Engineer: A tryptophan on a helix marks one edge of our site on the regulatory protein RecX, from unclassified Bacteroidota.

The target is: MQSDHQYLYEKARQYCDYQERSIKEVKDKLNSWLARPEVIEQVIVQLEKENYLDEDRFVRAYALGKLRVNKWGRNKILMGLRQKGVPELIIQIGLQEIEGEGYVQVLKEVLSGKRINESDPFKKKAKLANYAIQKGFQPALVWEILRTGDE

The starting minibinder is: KRVDADSEEAGAAIFVLLALFDYDDEDDDDDDDDDDDFLSPEEFMEFFAEFIDEFAAKSGATPEQYELLRSLADEVARRIRAREARRRRRRRR

Predicted starting complex, target first:
């Protein structure tokens, strides 16, 4: 029993060392190793105390990676973080941080890099806006960028 | 004083809705796009409803403008669902 706790802790620590994890991801992994609920909670507390698990750090890493690599806008990143079981307050704080760090520049790159086979300039802007909004970028921000870019 | 700002926000909301309404599935060249990188129709409607509500609160949209925005958003969601259904059939291993 005590040795099972220590064994599970060491496996969970390595899982967190490899990559930032949400609390839900660690709980699901411990469940897959047949850990009892009280052991899961003890392991999570220990991982947090020893700074192997930090959900604010996870959110920042997740959001920046999705923004920079997958070119996801805020709304798509938010839905992904909800699926990872992150509390809404932590999501909102983390999204505010990334929106001030090159977020607009990524949106501009998405819009300029997307090829649209359309000769009508208005229809082309509409299709570009649709593409970016569906990637999760905020409609008002997308429109502002497309409008000011032509003027 | 701030007439242009209010007018621009109203114009942005209407332009974005019209742009989304004029969506054409056949013009979608998405060879290098992953479906997982896009909002689902339900996710789209959640965030678009928030956008419409924020617009109405800040700009004083008339009830007619609000109803129009909501009806256009519903139609866009319907078209996104149809597009996703076609793309899922296309992605069969």
């Amino acid at each position: 029993m005590q040795s099972d706790h220590q064994y599970l802790y060491e496996k969970a620590r390595q899982y967190c060392d490899y990559q930032e994890r949400s609390i839900k991801e660690v709980k699901d992994k411990l469940n897959s190793w047949l850990a009892r609920p009280e052991v899961i909670e003890q392991v999570i507390v220990q991982l947090e105390k020893e700074n192997y698990l930090d959900e604010d750090r996870f959110v920042r890493a997740y959001a920046l990676g999705k923004l920079r690599v997958n070119k996801w806008g805020r709304n798509k990143i938010l839905m992904g973080l909800r699926q990872k079981g992150v509390p809404e307050l932590i999501i909102q704080i983390g999204l505010q941080e990334i929106e001030g760090e090159g977020y607009v520049q990524v949106l501009k790159e998405v819009l300029s890099g997307k090829r649209i086979n359309e000769s009508d300039p208005f229809k082309k802007k509409a299709k570009l806006a649709n593409y970016a909004i569906q990637k999760g970028f905020q409609p008002a921000l997308v429109w502002e960028i497309l409008r000011t870019g032509d003027e | 004083k701030r007439v242009d700002a209010d007018s621009e926000e109203a114009g942005a909301a209407i332009f974005v809705l019209l742009a989304l309404f004029d969506y054409d599935d056949e013009d979608d060249d998405d060879d290098d796009d992953d479906d997982d990188d896009f909002l689902s129709p339900e996710e789209f409607m959640e965030f678009f409803a928030e956008f419409i509500d924020e617009f109405a609160a800040k700009s004083g949209a008339t009830p007619e403008q609000y109803e129009l925005l909501r009806s256009l958003a519903d139609e866009v969601a319907r078209r996104i669902r149809a597009r996703e259904a076609r793309r899922r059939r296309r992605r069969r291993r």

Analyst: Every structure and outcome here is predicted by a model, and none is measured. Edited residues are always the binder's, and the partners they touch are the target's.

Engineer: What do D33E, F47L and F48W do?

Analyst: Loop residue Asp33 salt-bridges Lys114 and hydrogen-bonds Tyr131. On helix 2, Phe47 rests against Asn75, Leu78 and Met79, while Phe48 grazes Pro139. The step is predicted to be neutral. Glu33 loses the bridge and Leu47 loses Leu78, but Trp48 settles onto Pro139, perhaps compensating.

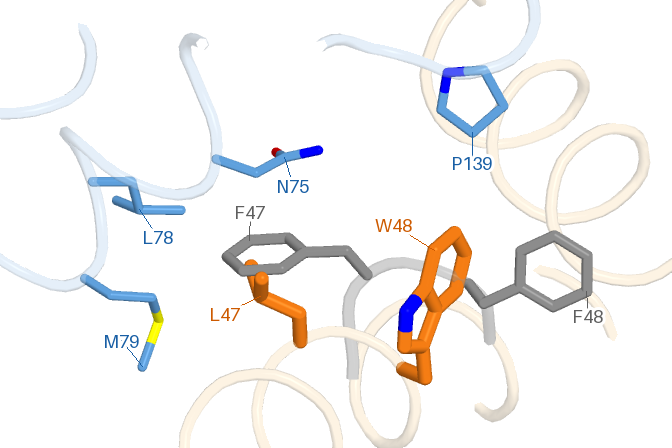
F47L and F48W near target Asn75, Leu78, Met79 and Pro139, with old side chains gray, new ones orange and the target's blue. Dashes in these pictures mark polar contacts in a single prediction; the text goes by what most predictions agree on, which may be fewer bonds.

Engineer: And L20S, L39V and F47T?

Analyst: Leu20, on helix 1, meets Asn130. Loop residue Leu39 contacts Lys76 and Gly136 and pairs backbones with Gln134, and Phe47 covers the Met79 patch. These edits are expected to reduce affinity greatly. No reliable pose emerges, possibly because too much nonpolar surface disappears.

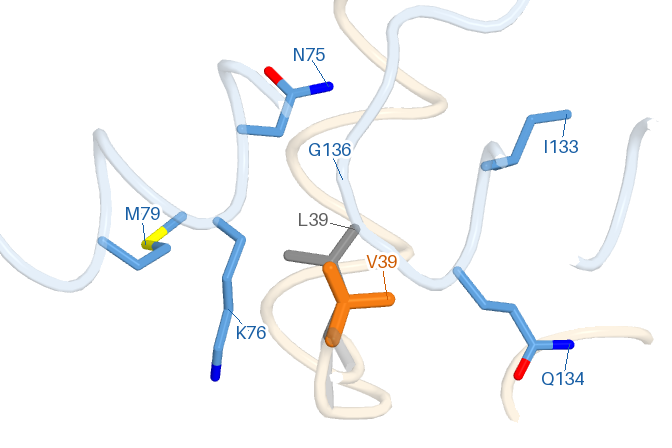
L39V amid target Lys76, Gln134 and Gly136.

Engineer: What about Y23A?

Analyst: Tyr23, in the loop, leans on Asn130. The variant comes out level in the prediction. Ala23 meets Lys127 instead, so the ring seems dispensable.

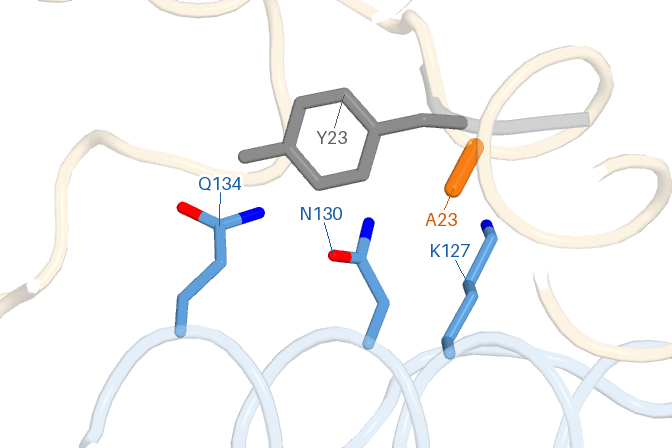
Y23A beside target Lys127 and Asn130.

Engineer: E8Y with E43F?

Analyst: Glu8, on helix 1, brushes Trp143 and Arg147, and Glu43, on helix 2, contacts Met79. The pair is predicted to diminish binding sharply. There is no trustworthy pose, but removing acids near basic target residues may hurt.

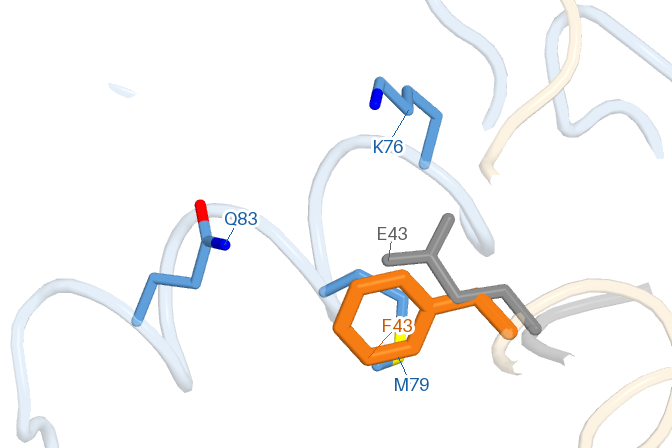
E43F, overlaid on the earlier pose, near target Lys76 and Met79.

Engineer: How do E8L, F44H and E46R fare?

Analyst: Glu8 has only those glancing contacts. On helix 2, Phe44 touches Ile133 and Glu46 salt-bridges Arg82. Expected affinity is about unchanged. Leu8 has no stable partner, His44 meets Gln134 and Arg46 skims Met79, so that bridge appears nonessential.

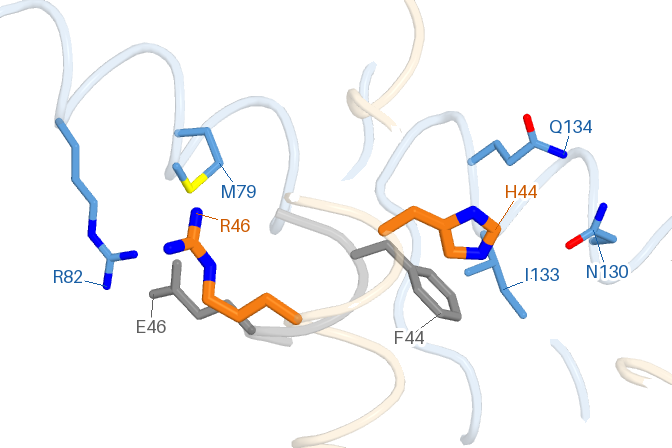
F44H and E46R with target Met79, Arg82, Ile133 and Gln134.

Engineer: And D22Q?

Analyst: Asp22, in the loop, just reaches Lys123. The edit is predicted to be neutral. Gln22 lies against Lys127, apparently adding little.

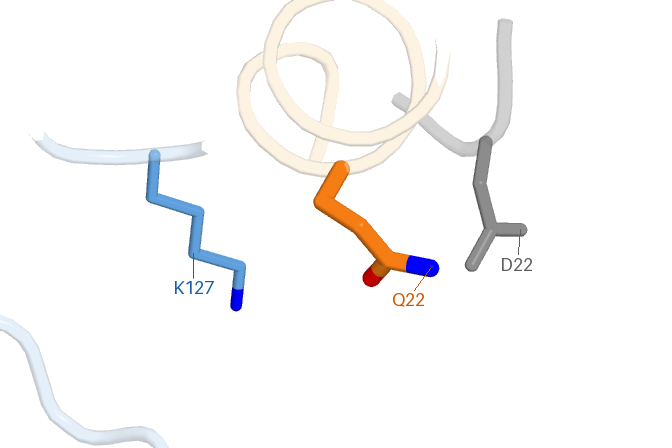
D22Q by target Lys127, with the old binder overlaid on the new pose.

Engineer: V16A with M45I?

Analyst: Val16, on helix 1, contacts Ile133, and Met45, on helix 2, has no regular partner. Predicted binding holds level. Neither new residue engages the target, and the pose shifts, shedding helix 1 contacts that may contribute little.

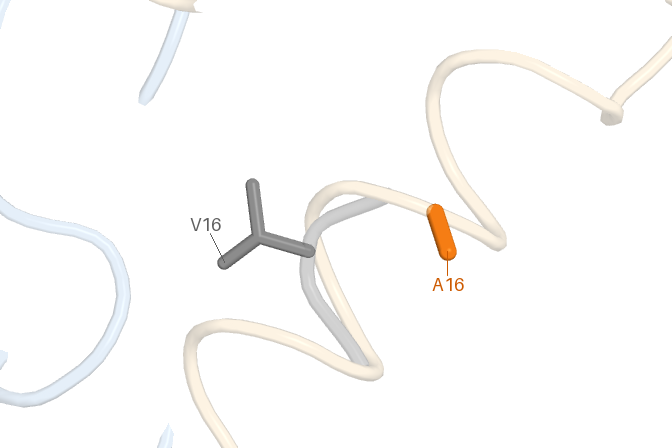
V16A, with the old binder overlaid on the new pose and no target residue close enough to draw.

Engineer: What of F38Y and F51V?

Analyst: Loop residue Phe38 nestles against Tyr131, Gln134 and Lys135, with a backbone hydrogen bond to Lys76. Phe51, on helix 2, covers Pro139 and Ala140. This variant is less likely to bind, by the model. Its pose is uncertain, and either the added hydroxyl or the lost ring could be responsible.

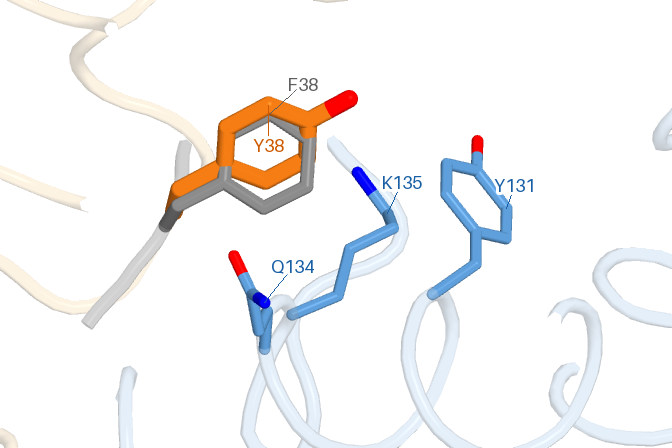
F38Y against target Tyr131, Gln134 and Lys135.

Engineer: L20T with D35P?

Analyst: Leu20 touches Asn130, while Asp35, in the loop, has no lasting contact. The pair is expected to enhance affinity, and this variant replaces the start as the working design. Thr20 only grazes Asn130 and Pro35 stays free, but binder Asp28 gains a backbone hydrogen bond to Lys114. Proline may stiffen the loop, though neither edit is isolated.

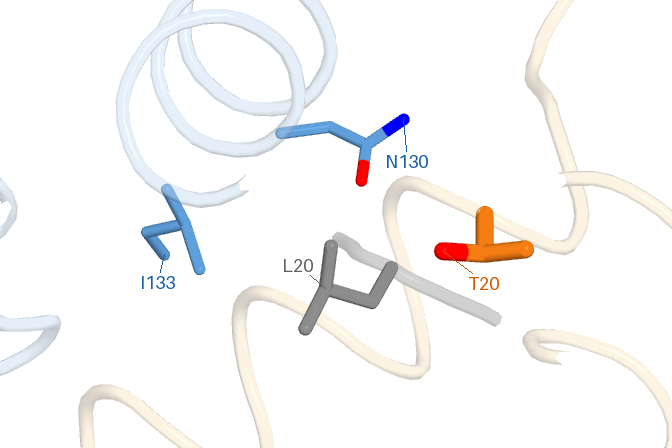
L20T near target Asn130 and Ile133.

Engineer: What does F38T do?

Analyst: Phe38 still lies against Tyr131, Gln134 and Lys135. The edit is predicted to be deleterious. Thr38 keeps Gln134 and the backbone bond to Lys76, but the pose shifts. Threonine is probably too small to span the patch.

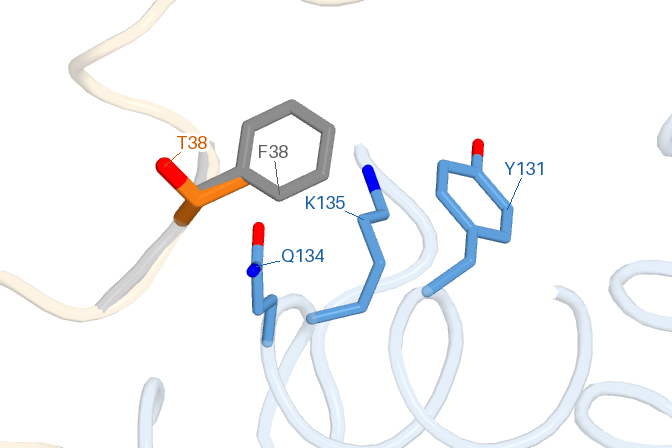
F38T beside target Tyr131, Gln134 and Lys135.

Engineer: And A12M?

Analyst: Ala12, on helix 1, has no stable contact in the working design. The prediction is a tie. Met12 reaches Pro139, Ala140 and Trp143, so extra contact need not bring a benefit.

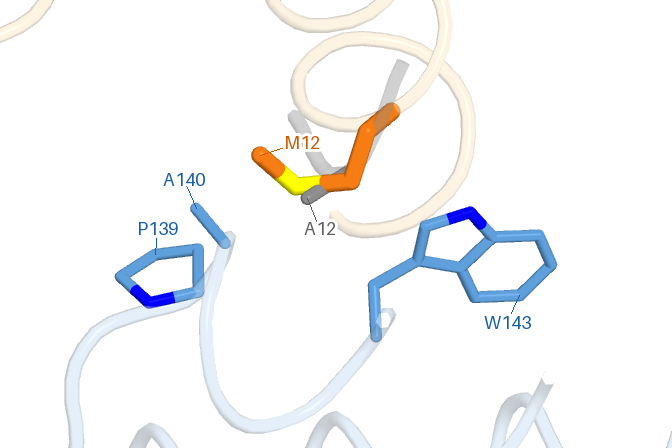
A12M with target Pro139, Ala140 and Trp143.

Engineer: V16A, A19G and F44L together?

Analyst: Here Val16 lacks a consistent partner, Ala19 skims Ala126 and Phe44 skims Ile133. The trio comes out behind in the prediction. Ala16 meets Trp143, Gly19 still skims Ala126 and Leu44 meets Gln134. Those contacts don't explain the drop, though glycine may loosen helix 1.

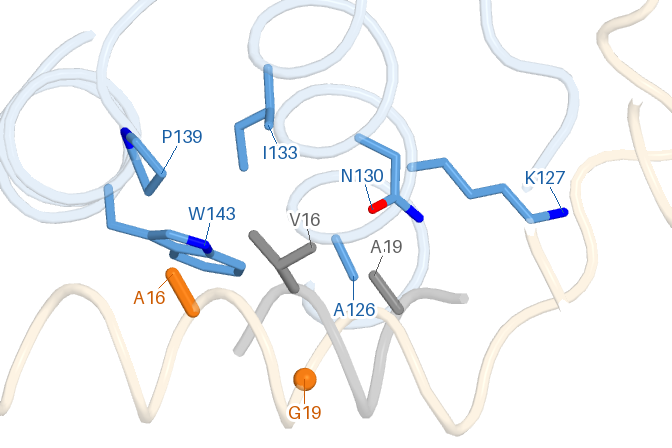
V16A and A19G near target Ala126, Ile133 and Trp143.

Engineer: How about D24M?

Analyst: Asp24, in the loop, brushes Lys127. The edit is predicted to boost binding and joins the working design. Met24 only grazes Asn130 and Gln134, while binder Ala12 and Ala13 gain Ala140 and Pro139, respectively. The benefit may be indirect, through the seating of helix 1.

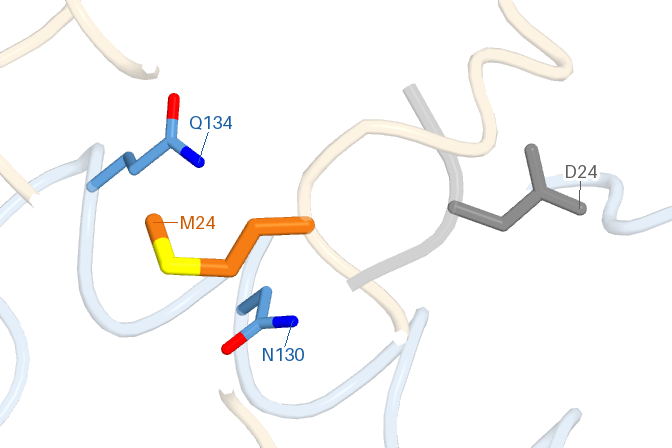
D24M by target Asn130 and Gln134, with the old binder overlaid on the new pose.

Engineer: And A5E, V16A and F51W?

Analyst: Loop residue Ala5 and Phe51 have no firm contacts here, while Val16 now touches Ile133, Pro139 and Trp143. The step is predicted to be beneficial, and all three edits carry forward. Glu5 stays free, Trp51 rests on Pro139, and Ala16 keeps Pro139 and Trp143, adding a backbone hydrogen bond to the latter. A smaller side chain may let helix 1 approach as the larger ring covers the proline, but no edit can take sole credit.

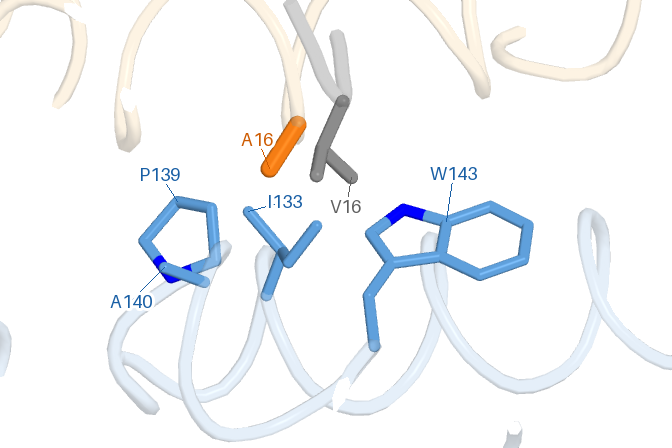
V16A among target Ile133, Pro139 and Trp143.

Engineer: F15R with F38T?

Analyst: Phe15, on helix 1, now has no persistent contact, and Phe38 occupies its Tyr131 patch. By the model, this variant is far less likely to bind. No dependable pose appears. Arginine may compound the loss at position 38 by bringing positive charge toward a basic surface.

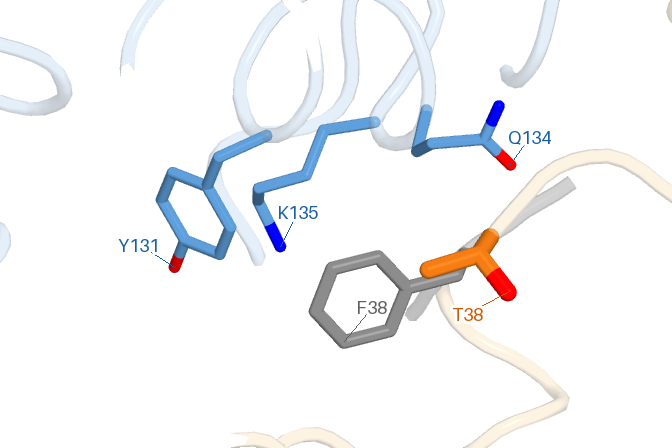
F38T near target Tyr131, Gln134 and Lys135.

Engineer: What about F15R, D36P and F38T?

Analyst: Both phenylalanines start as before, and loop residue Asp36 has a backbone hydrogen bond to Lys76. The variant comes out far behind in the prediction. In a shifted pose, Arg15 finds no partner, Pro36 loses that bond, and Thr38 loses Tyr131 and Lys135. The loop's grip probably suffers.

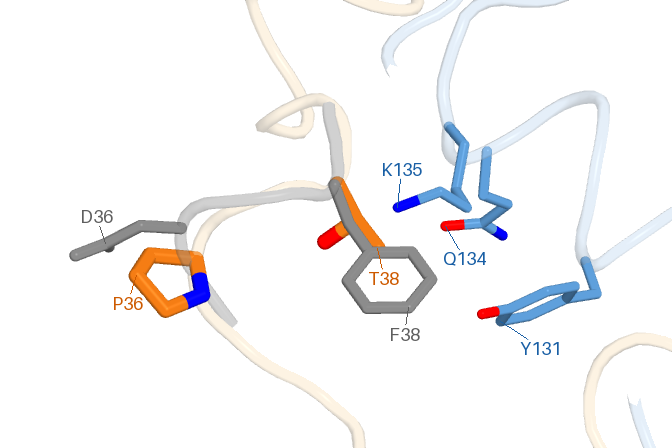
F38T and D36P with target Tyr131, Gln134 and Lys135.

Engineer: Which design is best overall?

Analyst: The one carrying A5E, V16A, L20T, D24M, D35P and F51W. It comes out far ahead of the start in the prediction, with a confidently modelled interface.

Its sequence is: KRVDEDSEEAGAAIFALLATFDYMDEDDDDDDDDPDDFLSPEEFMEFFAEWIDEFAAKSGATPEQYELLRSLADEVARRIRAREARRRRRRRR

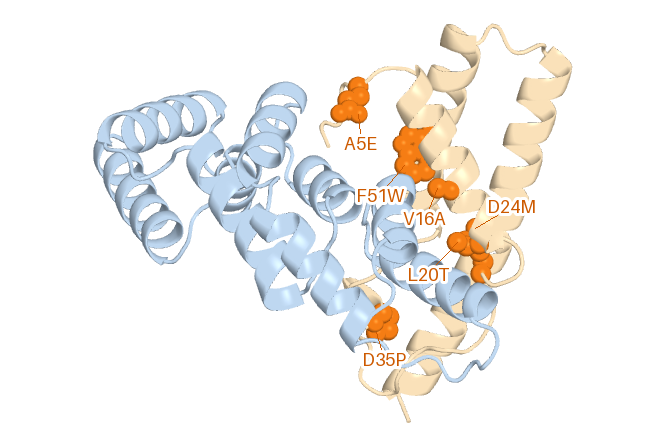
The final complex, with the target pale blue, the binder pale orange and the changed side chains as orange spheres.

Engineer: So what does this target want from a binder?

Analyst: The predictions favor an acidic loop with a nonpolar anchor. Binder Phe38, against target Tyr131, Gln134 and Lys135, has the clearest support, and neighbouring Leu39 pairs backbones with Gln134. Binder Glu26, Asp28, Asp30 and Asp33 complement target Lys114 and Lys127, while binder Glu43, Glu46 and Glu50 meet target Lys76 and Arg82, though some bridges appear expendable. Phenylalanine or leucine at binder position 47 suits target Met79.

Around target Pro139 and Trp143, the favored combination is a small binder Ala16, a compact polar Thr20 and a large aromatic Trp51, with Met24 and Pro35 in the loop. The predictions argue against shrinking binder Phe38. From combined edits only, they also caution against trimming positions 20, 39 and 47 together, aromatics at 8 and 43, glycine at 19 and arginine at 15.